# Side-chain substitutions in a minibinder against a Sphingobacterium TetR family regulator

The target was a TetR family transcriptional regulator from Sphingobacterium. Its binding site was a largely helical surface on which nonpolar side chains lay among lysines, glutamates and neutral polar residues.

Target sequence: MARNKEFDPTEKLEKARALFWEKGYHATSMQELVSQMKVNRGSMYTTYGDKHQLFVESLQNYALETYSAYQKAAVGENSPLRCIELIVKKAIARSFEENKVCMIVKSSFEMAPQDEEVKVLLKKLSNALITIFQVFIEKAQQAGEISAGKDARQLAQFIVGNFAGLWQMQSLYNDKKMVEQMAENMLAILR

Starting 93-residue minibinder: MKEKAEELLKILKDAVDSGSQLPSSIYDELMEVLAKAIVDFGFTGVDHEYALKAERLFYAAFVFSLRASHGQEVDMDALKAVYEELEKVFAQI

A model of the two together, with the target as the first chain:
Amino acid sequence: MARNKEFDPTEKLEKARALFWEKGYHATSMQELVSQMKVNRGSMYTTYGDKHQLFVESLQNYALETYSAYQKAAVGENSPLRCIELIVKKAIARSFEENKVCMIVKSSFEMAPQDEEVKVLLKKLSNALITIFQVFIEKAQQAGEISAGKDARQLAQFIVGNFAGLWQMQSLYNDKKMVEQMAENMLAILR
Amino acid sequence: MKEKAEELLKILKDAVDSGSQLPSSIYDELMEVLAKAIVDFGFTGVDHEYALKAERLFYAAFVFSLRASHGQEVDMDALKAVYEELEKVFAQI
Repeated sequence: MARNKEFDPTEKLEKARALFWEKGYHATSMQELVSQMKVNRGSMYTTYGDKHQLFVESLQNYALETYSAYQKAAVGENSPLRCIELIVKKAIARSFEENKVCMIVKSSFEMAPQDEEVKVLLKKLSNALITIFQVFIEKAQQAGEISAGKDARQLAQFIVGNFAGLWQMQSLYNDKKMVEQMAENMLAILR
Repeated sequence: MKEKAEELLKILKDAVDSGSQLPSSIYDELMEVLAKAIVDFGFTGVDHEYALKAERLFYAAFVFSLRASHGQEVDMDALKAVYEELEKVFAQI
């Protein structure tokens, strides 16, 4: 079986990510991580460092998988505006399938106020997603689907900044149709 | 965009040749160029294979940007490998 070595996160890192995503940083113990990953504690420290380093790696792993899944959802679509809609639809579908709050948003509230390294990471993650949406918006402006007079970066920042509201409402109501309608209203700014 | 890609390749080559670290802003610019390449390869471009390569390079640049922003060194062997793949991908822009 061929593997992509450049982007091949270990199975054990994915297990750590799943636990951090479910419970958050502070509520997850090293003993739980060792048990979930099925490694001994010594091997854990040698390979991944301490709990904090493992959490940082888990966030990077989450972002790689998540943003790749978003871009793949737009493959084959010729309308950049429709690509934006498909990406948002994919983000909602994944969130309901996982039945979890977005790890980036969750970590922003838990960690960023007191952890500068995680805050910088989360800012870089947010900027990467903003850039992805900005590129699609610029292409949509070139195609005449979105007004050329609107600021593409600001529109992208608006979309990314409002995802937290979608995830909060999912968490409270577990109503995919409601969240999809909210997303449609959010995206109305592009029209 | 092709012009910016060529500029970034020269900057990366010089850093690899000299063993010099780059500021995070260079990796951020690289991410921007790669994001545009991913879109072009995926929707109006030539080949899904190059879209996948650009995607992997985008996330490699992201990791480099994060390390640089924390004052950590980027592995120069890893940077050289990324440069060599970028040369191939940017030739298709």

The binder met this surface with helices 2 and 3. In each round, a script made substitutions in the incumbent, the best design so far. All structures and effects on binding were computational judgments of a modelled interface, not measurements.

## Round 1: Val39→Ile + Asp40→His

In binder helix 2, Val39 rested against target Val135 and Phe136, while Asp40 formed a salt bridge with target Lys139. The variant underperformed the starting design in silico. It could not be placed reliably on the target. Losing the charge pair may have hurt, but this round did not separate the substitutions.

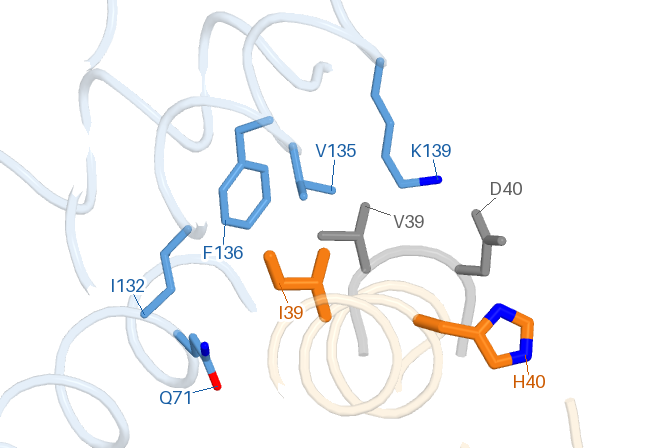
Val39→Ile + Asp40→His near target Val135, Phe136 and Lys139, with old side chains gray, new ones orange and target residues blue. Only one of the repeated predictions is pictured each time, with dashes for its possible hydrogen bonds; the description keeps to bonds found in a majority of the models.

## Round 2: Arg56→Lys + Phe62→Asp

In helix 3, Arg56 had no lasting target contact, whereas Phe62 lay against target Leu121, Lys124 and Leu125. Predicted binding was weaker, and no dependable arrangement emerged. A plausible cause was the cost of stripping water from a carboxylate beside leucines, although the aspartate was not tested alone.

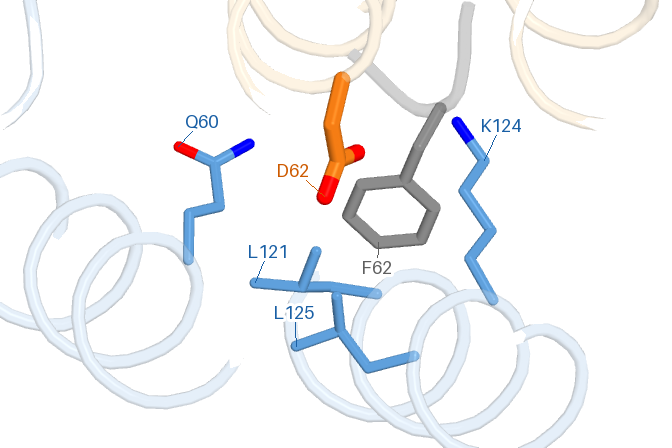
Phe62→Asp beside target Leu121, Lys124 and Leu125.

## Round 3: Val39→Ile

This substitution added one carbon to the side chain facing target Val135 and Phe136. It was predicted to diminish binding, so the loss in round 1 need not have come from histidine. The binder's placement was uncertain, leaving no contacts to explain the cost of so conservative a change in this background.

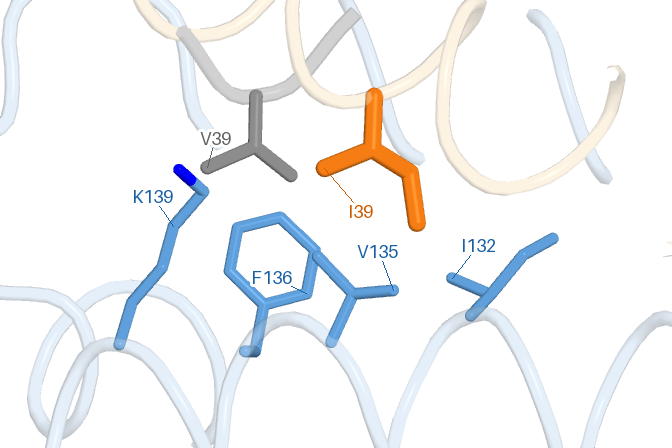
Val39→Ile with target Ile132, Val135, Phe136 and Lys139.

## Round 4: Val39→Phe + Leu66→Arg

Val39 touched target Val135 and Phe136, and Leu66 in helix 3 touched target Leu121. Their replacement gave far weaker predicted binding, without a trustworthy model of the complex. The ring may have crowded its neighbors, the arginine may have brought charge into a nonpolar contact, or both.

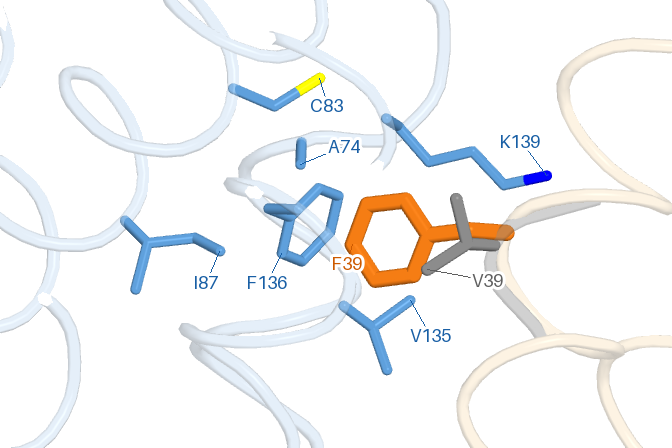
Val39→Phe, overlaid on the earlier design's pose, near target Cys83, Val135 and Phe136.

## Round 5: His70→Met

At the end of helix 3, His70 leaned on target Glu117 and Val120. Predicted binding was essentially unchanged, and the starting design remained the incumbent. Methionine kept the Glu117 contact, suggesting that the imidazole ring was dispensable.

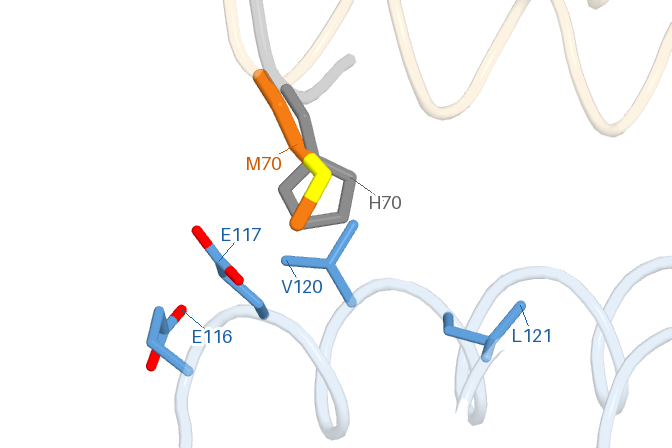
His70→Met alongside target Glu117 and Val120.

## Round 6: Ser24→Tyr + Val39→Glu

Ser24 in helix 2 only grazed target Lys124, while Val39 met target Val135 and Phe136. This pair greatly underperformed in silico, and its binding geometry was unresolved. Glutamate was probably a poor partner for that hydrophobic patch, though the bulky tyrosine could also have contributed.

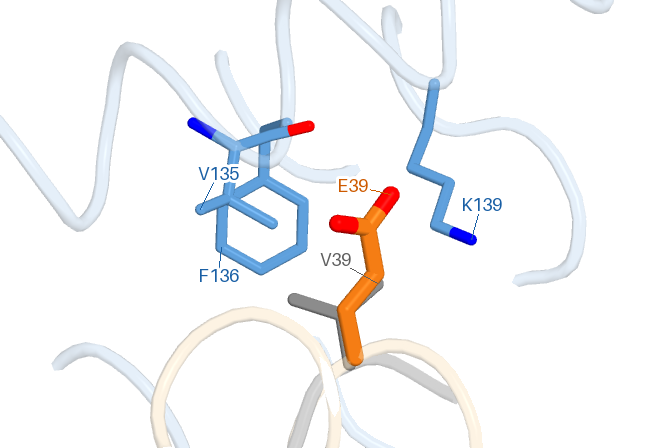
Val39→Glu, superimposed on the earlier design's pose, with target Val135, Phe136 and Lys139.

## Round 7: Met31→Gln + Phe43→Gln

In helix 2, Met31 made no consistent target contact, and Phe43 nestled against target Glu77, Cys83 and Phe136. The variant roughly matched the incumbent in silico and was not kept. The binder shifted, with Gln31 brushing target Ala128 and Gln43 meeting target Gln142. Binder Phe62 traded target Lys124 for Leu64 and Ala128, binder Val63 gained Leu64, and binder Phe58 lost Ala128. The new packing may have offset what was lost.

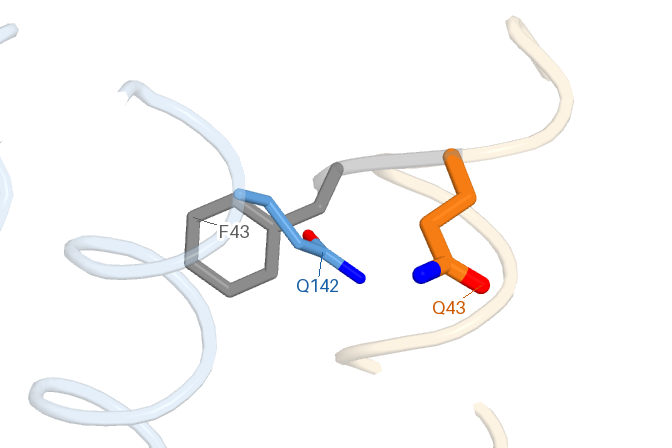
Phe43→Gln near target Gln142, with the old binder overlaid on the new pose.

## Round 8: Asp28→Glu + Asp40→Pro

These helix 2 aspartates formed salt bridges with target Lys124 and Lys139, respectively. Replacing them was predicted to diminish binding sharply, and no credible placement was found. Proline removes the charge and a backbone hydrogen-bond donor, so it may have distorted the helix; the longer glutamate may have carried its own cost.

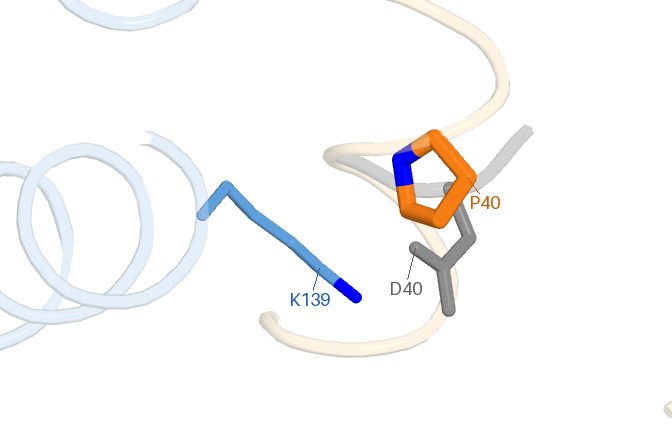
Asp40→Pro opposite target Lys139.

## Round 9: Phe62→Met + His70→Met

Phe62 contacted target Leu121, Lys124 and Leu125, and His70 contacted target Glu117 and Val120. The double substitution outperformed the starting design in silico by a wide margin and became the incumbent. Met62 settled against Leu125, Met70 retained the histidine's partners, and binder Ser69 gained a hydrogen bond to Lys124. Because His70→Met alone had been neutral, Met62 appeared to be needed, whether acting alone or with Met70. Its slimmer, flexible side chain perhaps preserved nonpolar packing while leaving room for Lys124 to reach Ser69.

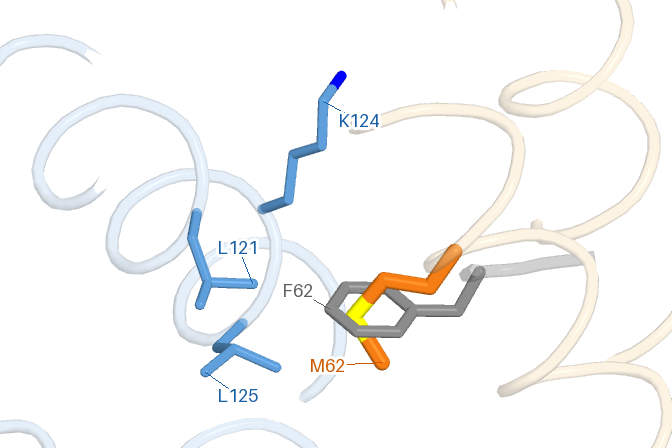
Phe62→Met among target Leu121, Lys124 and Leu125.

## Round 10: Asp28→Glu

Asp28, the salt-bridge partner of target Lys124, was lengthened by one methylene. Predicted binding was far weaker. The bridge survived, but binder Ser69 lost its hydrogen bond to Lys124, and binder Phe43 lost contact with target Phe136 and Lys139. Reach apparently mattered as well as charge, with the longer acid disturbing the fit elsewhere.

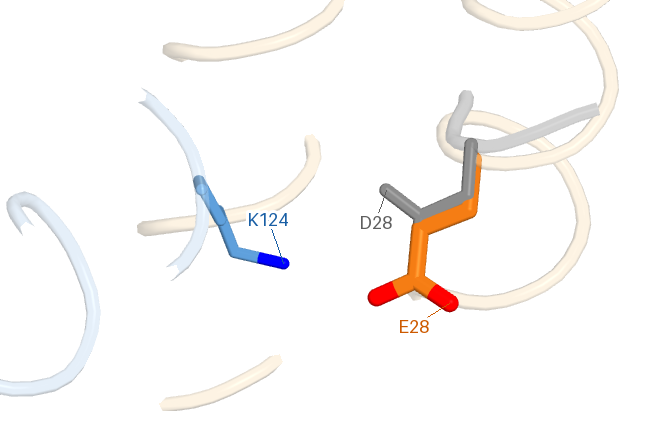
Asp28→Glu and target Lys124.

## Round 11: Ser65→Glu

Ser65 in helix 3 lay against target Lys124 and hydrogen-bonded to it. The glutamate variant underperformed heavily in silico. Glu65 formed a salt bridge with Lys124, but binder Asp28 lost its own, and the binder moved. Its Phe43 left target Cys83, its Leu66 exchanged target Val120 for Lys124, and its His48 reached target Val75. The acids probably competed for the same lysine.

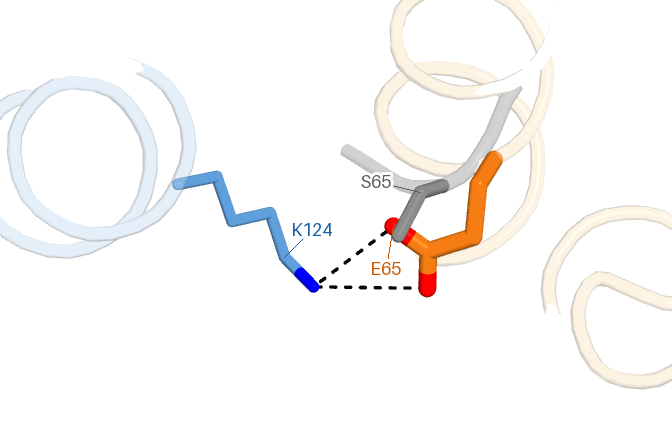
Ser65→Glu next to target Lys124.

## Round 12: Phe43→Asn + Glu55→Ala

In the incumbent, Phe43 sat among target Asn78, Pro80, Cys83, Phe136 and Lys139, while Glu55 in helix 3 hydrogen-bonded to target Ser68. A large fall in predicted binding followed. Asn43 only skimmed Lys139 and Ala55 scarcely reached target Leu64, although binder Met62 gained target Leu121. Either shortened side chain could have caused the fall by giving up its contacts.

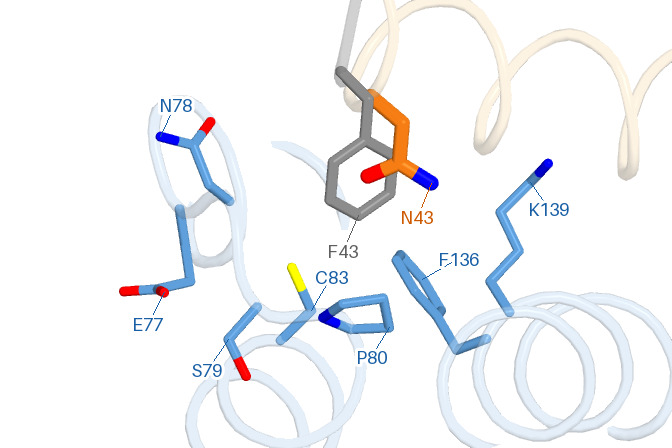
Phe43→Asn with target Asn78, Pro80, Cys83, Phe136 and Lys139.

## Round 13: Gln72→Arg

Gln72, in the loop after helix 3, had no persistent target contact. Arginine was predicted to boost binding and was carried forward. It formed a salt bridge with target Glu117, suggesting that a long, positive side chain could extend the edge of the interface without displacing existing partners.

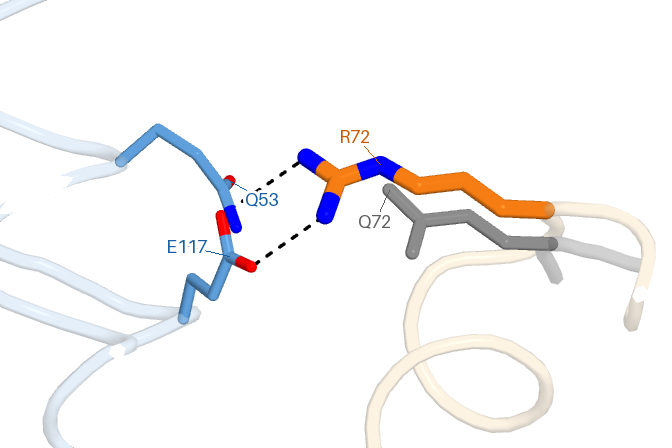
Gln72→Arg near target Gln53 and Glu117.

## Round 14: Ala35→Ile + Val39→Ile

Ala35 in helix 2 made only glancing contact with target Thr131 and Ile132; one turn along, Val39 met target Val135, Phe136 and Lys139. Predicted binding was stronger, and both substitutions entered the incumbent. Ile35 pressed against target Ala128, Thr131 and Ile132, Ile39 added Ile132, and binder Glu32 gained Thr131. The larger aliphatic groups probably filled an underpacked stretch. Since Val39→Ile had hurt the starting design, either its effect depended on its surroundings or Ile35 outweighed its cost.

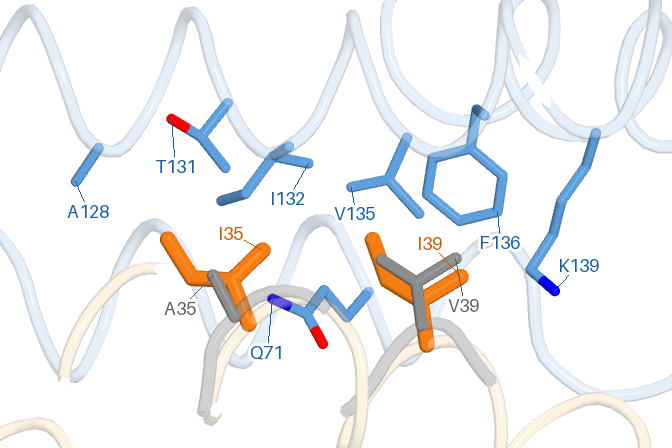
Ala35→Ile + Val39→Ile facing target Ala128, Thr131, Ile132, Val135 and Phe136.

## Round 15: Phe43→Tyr + Tyr59→Gly

Phe43 occupied the patch around target Pro80, Cys83 and Phe136, and Tyr59 in helix 3 covered target Gln60 and Leu64. Predicted binding stayed about level, and the incumbent was retained. Tyr43 instead met target Gln71, Lys72 and Val75. Gly59 hardly reached Leu64, but binder Phe58 picked up that residue, possibly compensating for the missing ring.

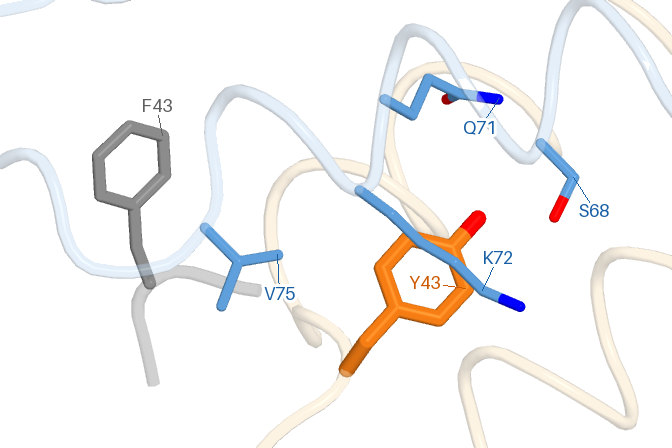
Phe43→Tyr near target Gln71, Lys72 and Val75, with the old binder superimposed on the new pose.

## Round 16: Phe41→Trp + Tyr59→Leu

Phe41 in helix 2 lacked a regular target partner, while Tyr59 touched target Gln60 and Leu64. The variant performed on a par with the incumbent in silico and was not adopted. Trp41 likewise found no partner, and Leu59 kept the tyrosine's contacts, which apparently did not require an aromatic ring.

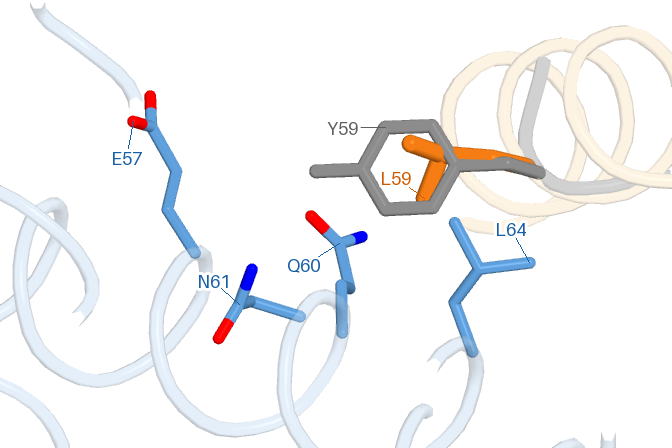
Tyr59→Leu beside target Gln60 and Leu64.

## Round 17: Glu55→Gln + Leu66→Ser

Glu55 hydrogen-bonded to target Ser68, and Leu66 lay against target Glu117, Val120 and Leu121. Together the substitutions were predicted to diminish binding. Gln55 preserved its hydrogen bond, whereas Ser66 exchanged the leucine's packing for a hydrogen bond to target Gln60. Binder Phe43 also lost target Lys139, and binder Ser69 its bond to target Lys124. Lost hydrophobic contact at position 66 seemed the likelier cause, but was not isolated.

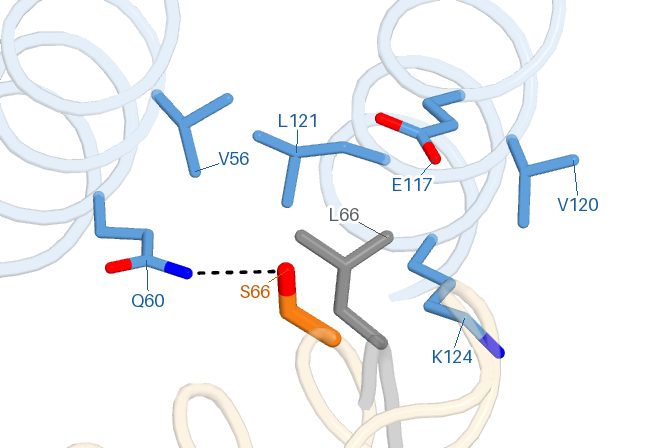
Leu66→Ser with target Gln60, Glu117, Val120 and Leu121.

## Round 18: Ser24→Glu + Glu55→Arg

Ser24 lightly brushed target Lys124, and Glu55 bonded to target Ser68. There was no clear change in predicted binding, so the incumbent stood. Glu24 remained marginal to Lys124. Arg55 lay against target Ser68 and Lys72, where repulsion from the lysine may have cancelled any benefit of added contact.

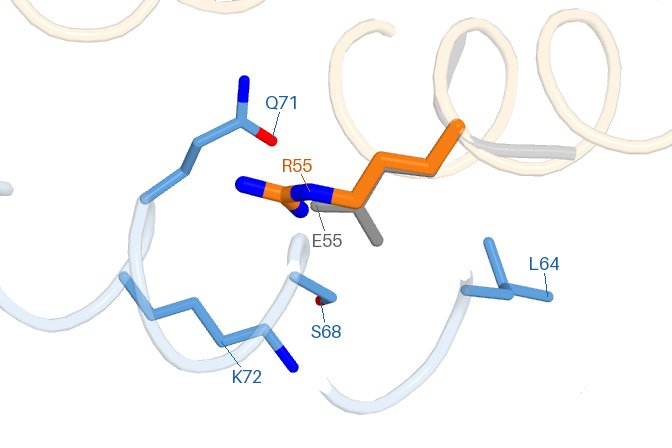
Glu55→Arg near target Ser68 and Lys72.

## Ala35→Ile + Val39→Ile + Phe62→Met + His70→Met + Gln72→Arg

The best design was the round 14 variant, which also carried the substitutions from rounds 9 and 13. It far outperformed the starting design in silico, and its interface was modelled with confidence.

Final sequence: MKEKAEELLKILKDAVDSGSQLPSSIYDELMEVLIKAIIDFGFTGVDHEYALKAERLFYAAMVFSLRASMGREVDMDALKAVYEELEKVFAQI

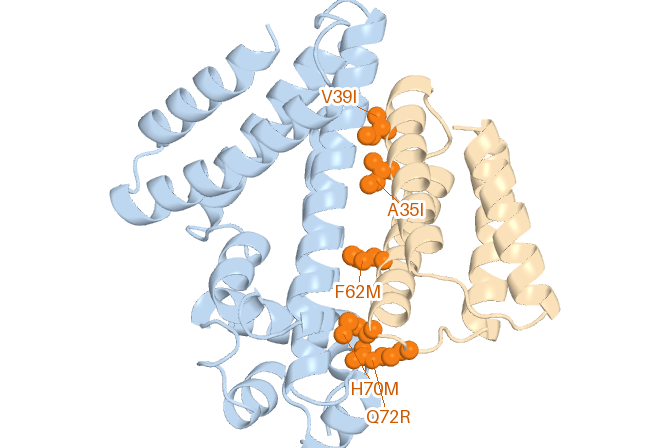
The whole final complex, with the target pale blue, the binder pale orange and side chains that differ from the start as orange spheres.

## What the predictions favored

Along binder helix 2, the predictions favored branched aliphatic side chains against the target stretch from Ala128 to Phe136, with isoleucines at positions 35 and 39 succeeding as a pair. Binder Asp40 paired with target Lys139, and binder Phe43 covered the adjoining patch, although variants with glutamine or tyrosine at position 43 held level while making other contacts.

Along helix 3, they favored flexible, nonpolar methionine at position 62, accompanied by Met70, and leucine at position 66 against target Val120 and Leu121. Target Lys124 was best served by short polar partners, binder Asp28, Ser65 and Ser69, and target Glu117 by arginine at loop position 72. Binder positions 24, 41, 55 and 59 each accepted some change in paired substitutions.

The clearest things to avoid were a longer acid at binder position 28 and a competing acid at 65, each of which greatly weakened predicted binding despite forming a salt bridge. Evidence from paired substitutions also argued against aromatic or acidic residues at 39, proline at 40, aspartate at 62, polar or charged residues at 66, and shortening 43 and 55 together.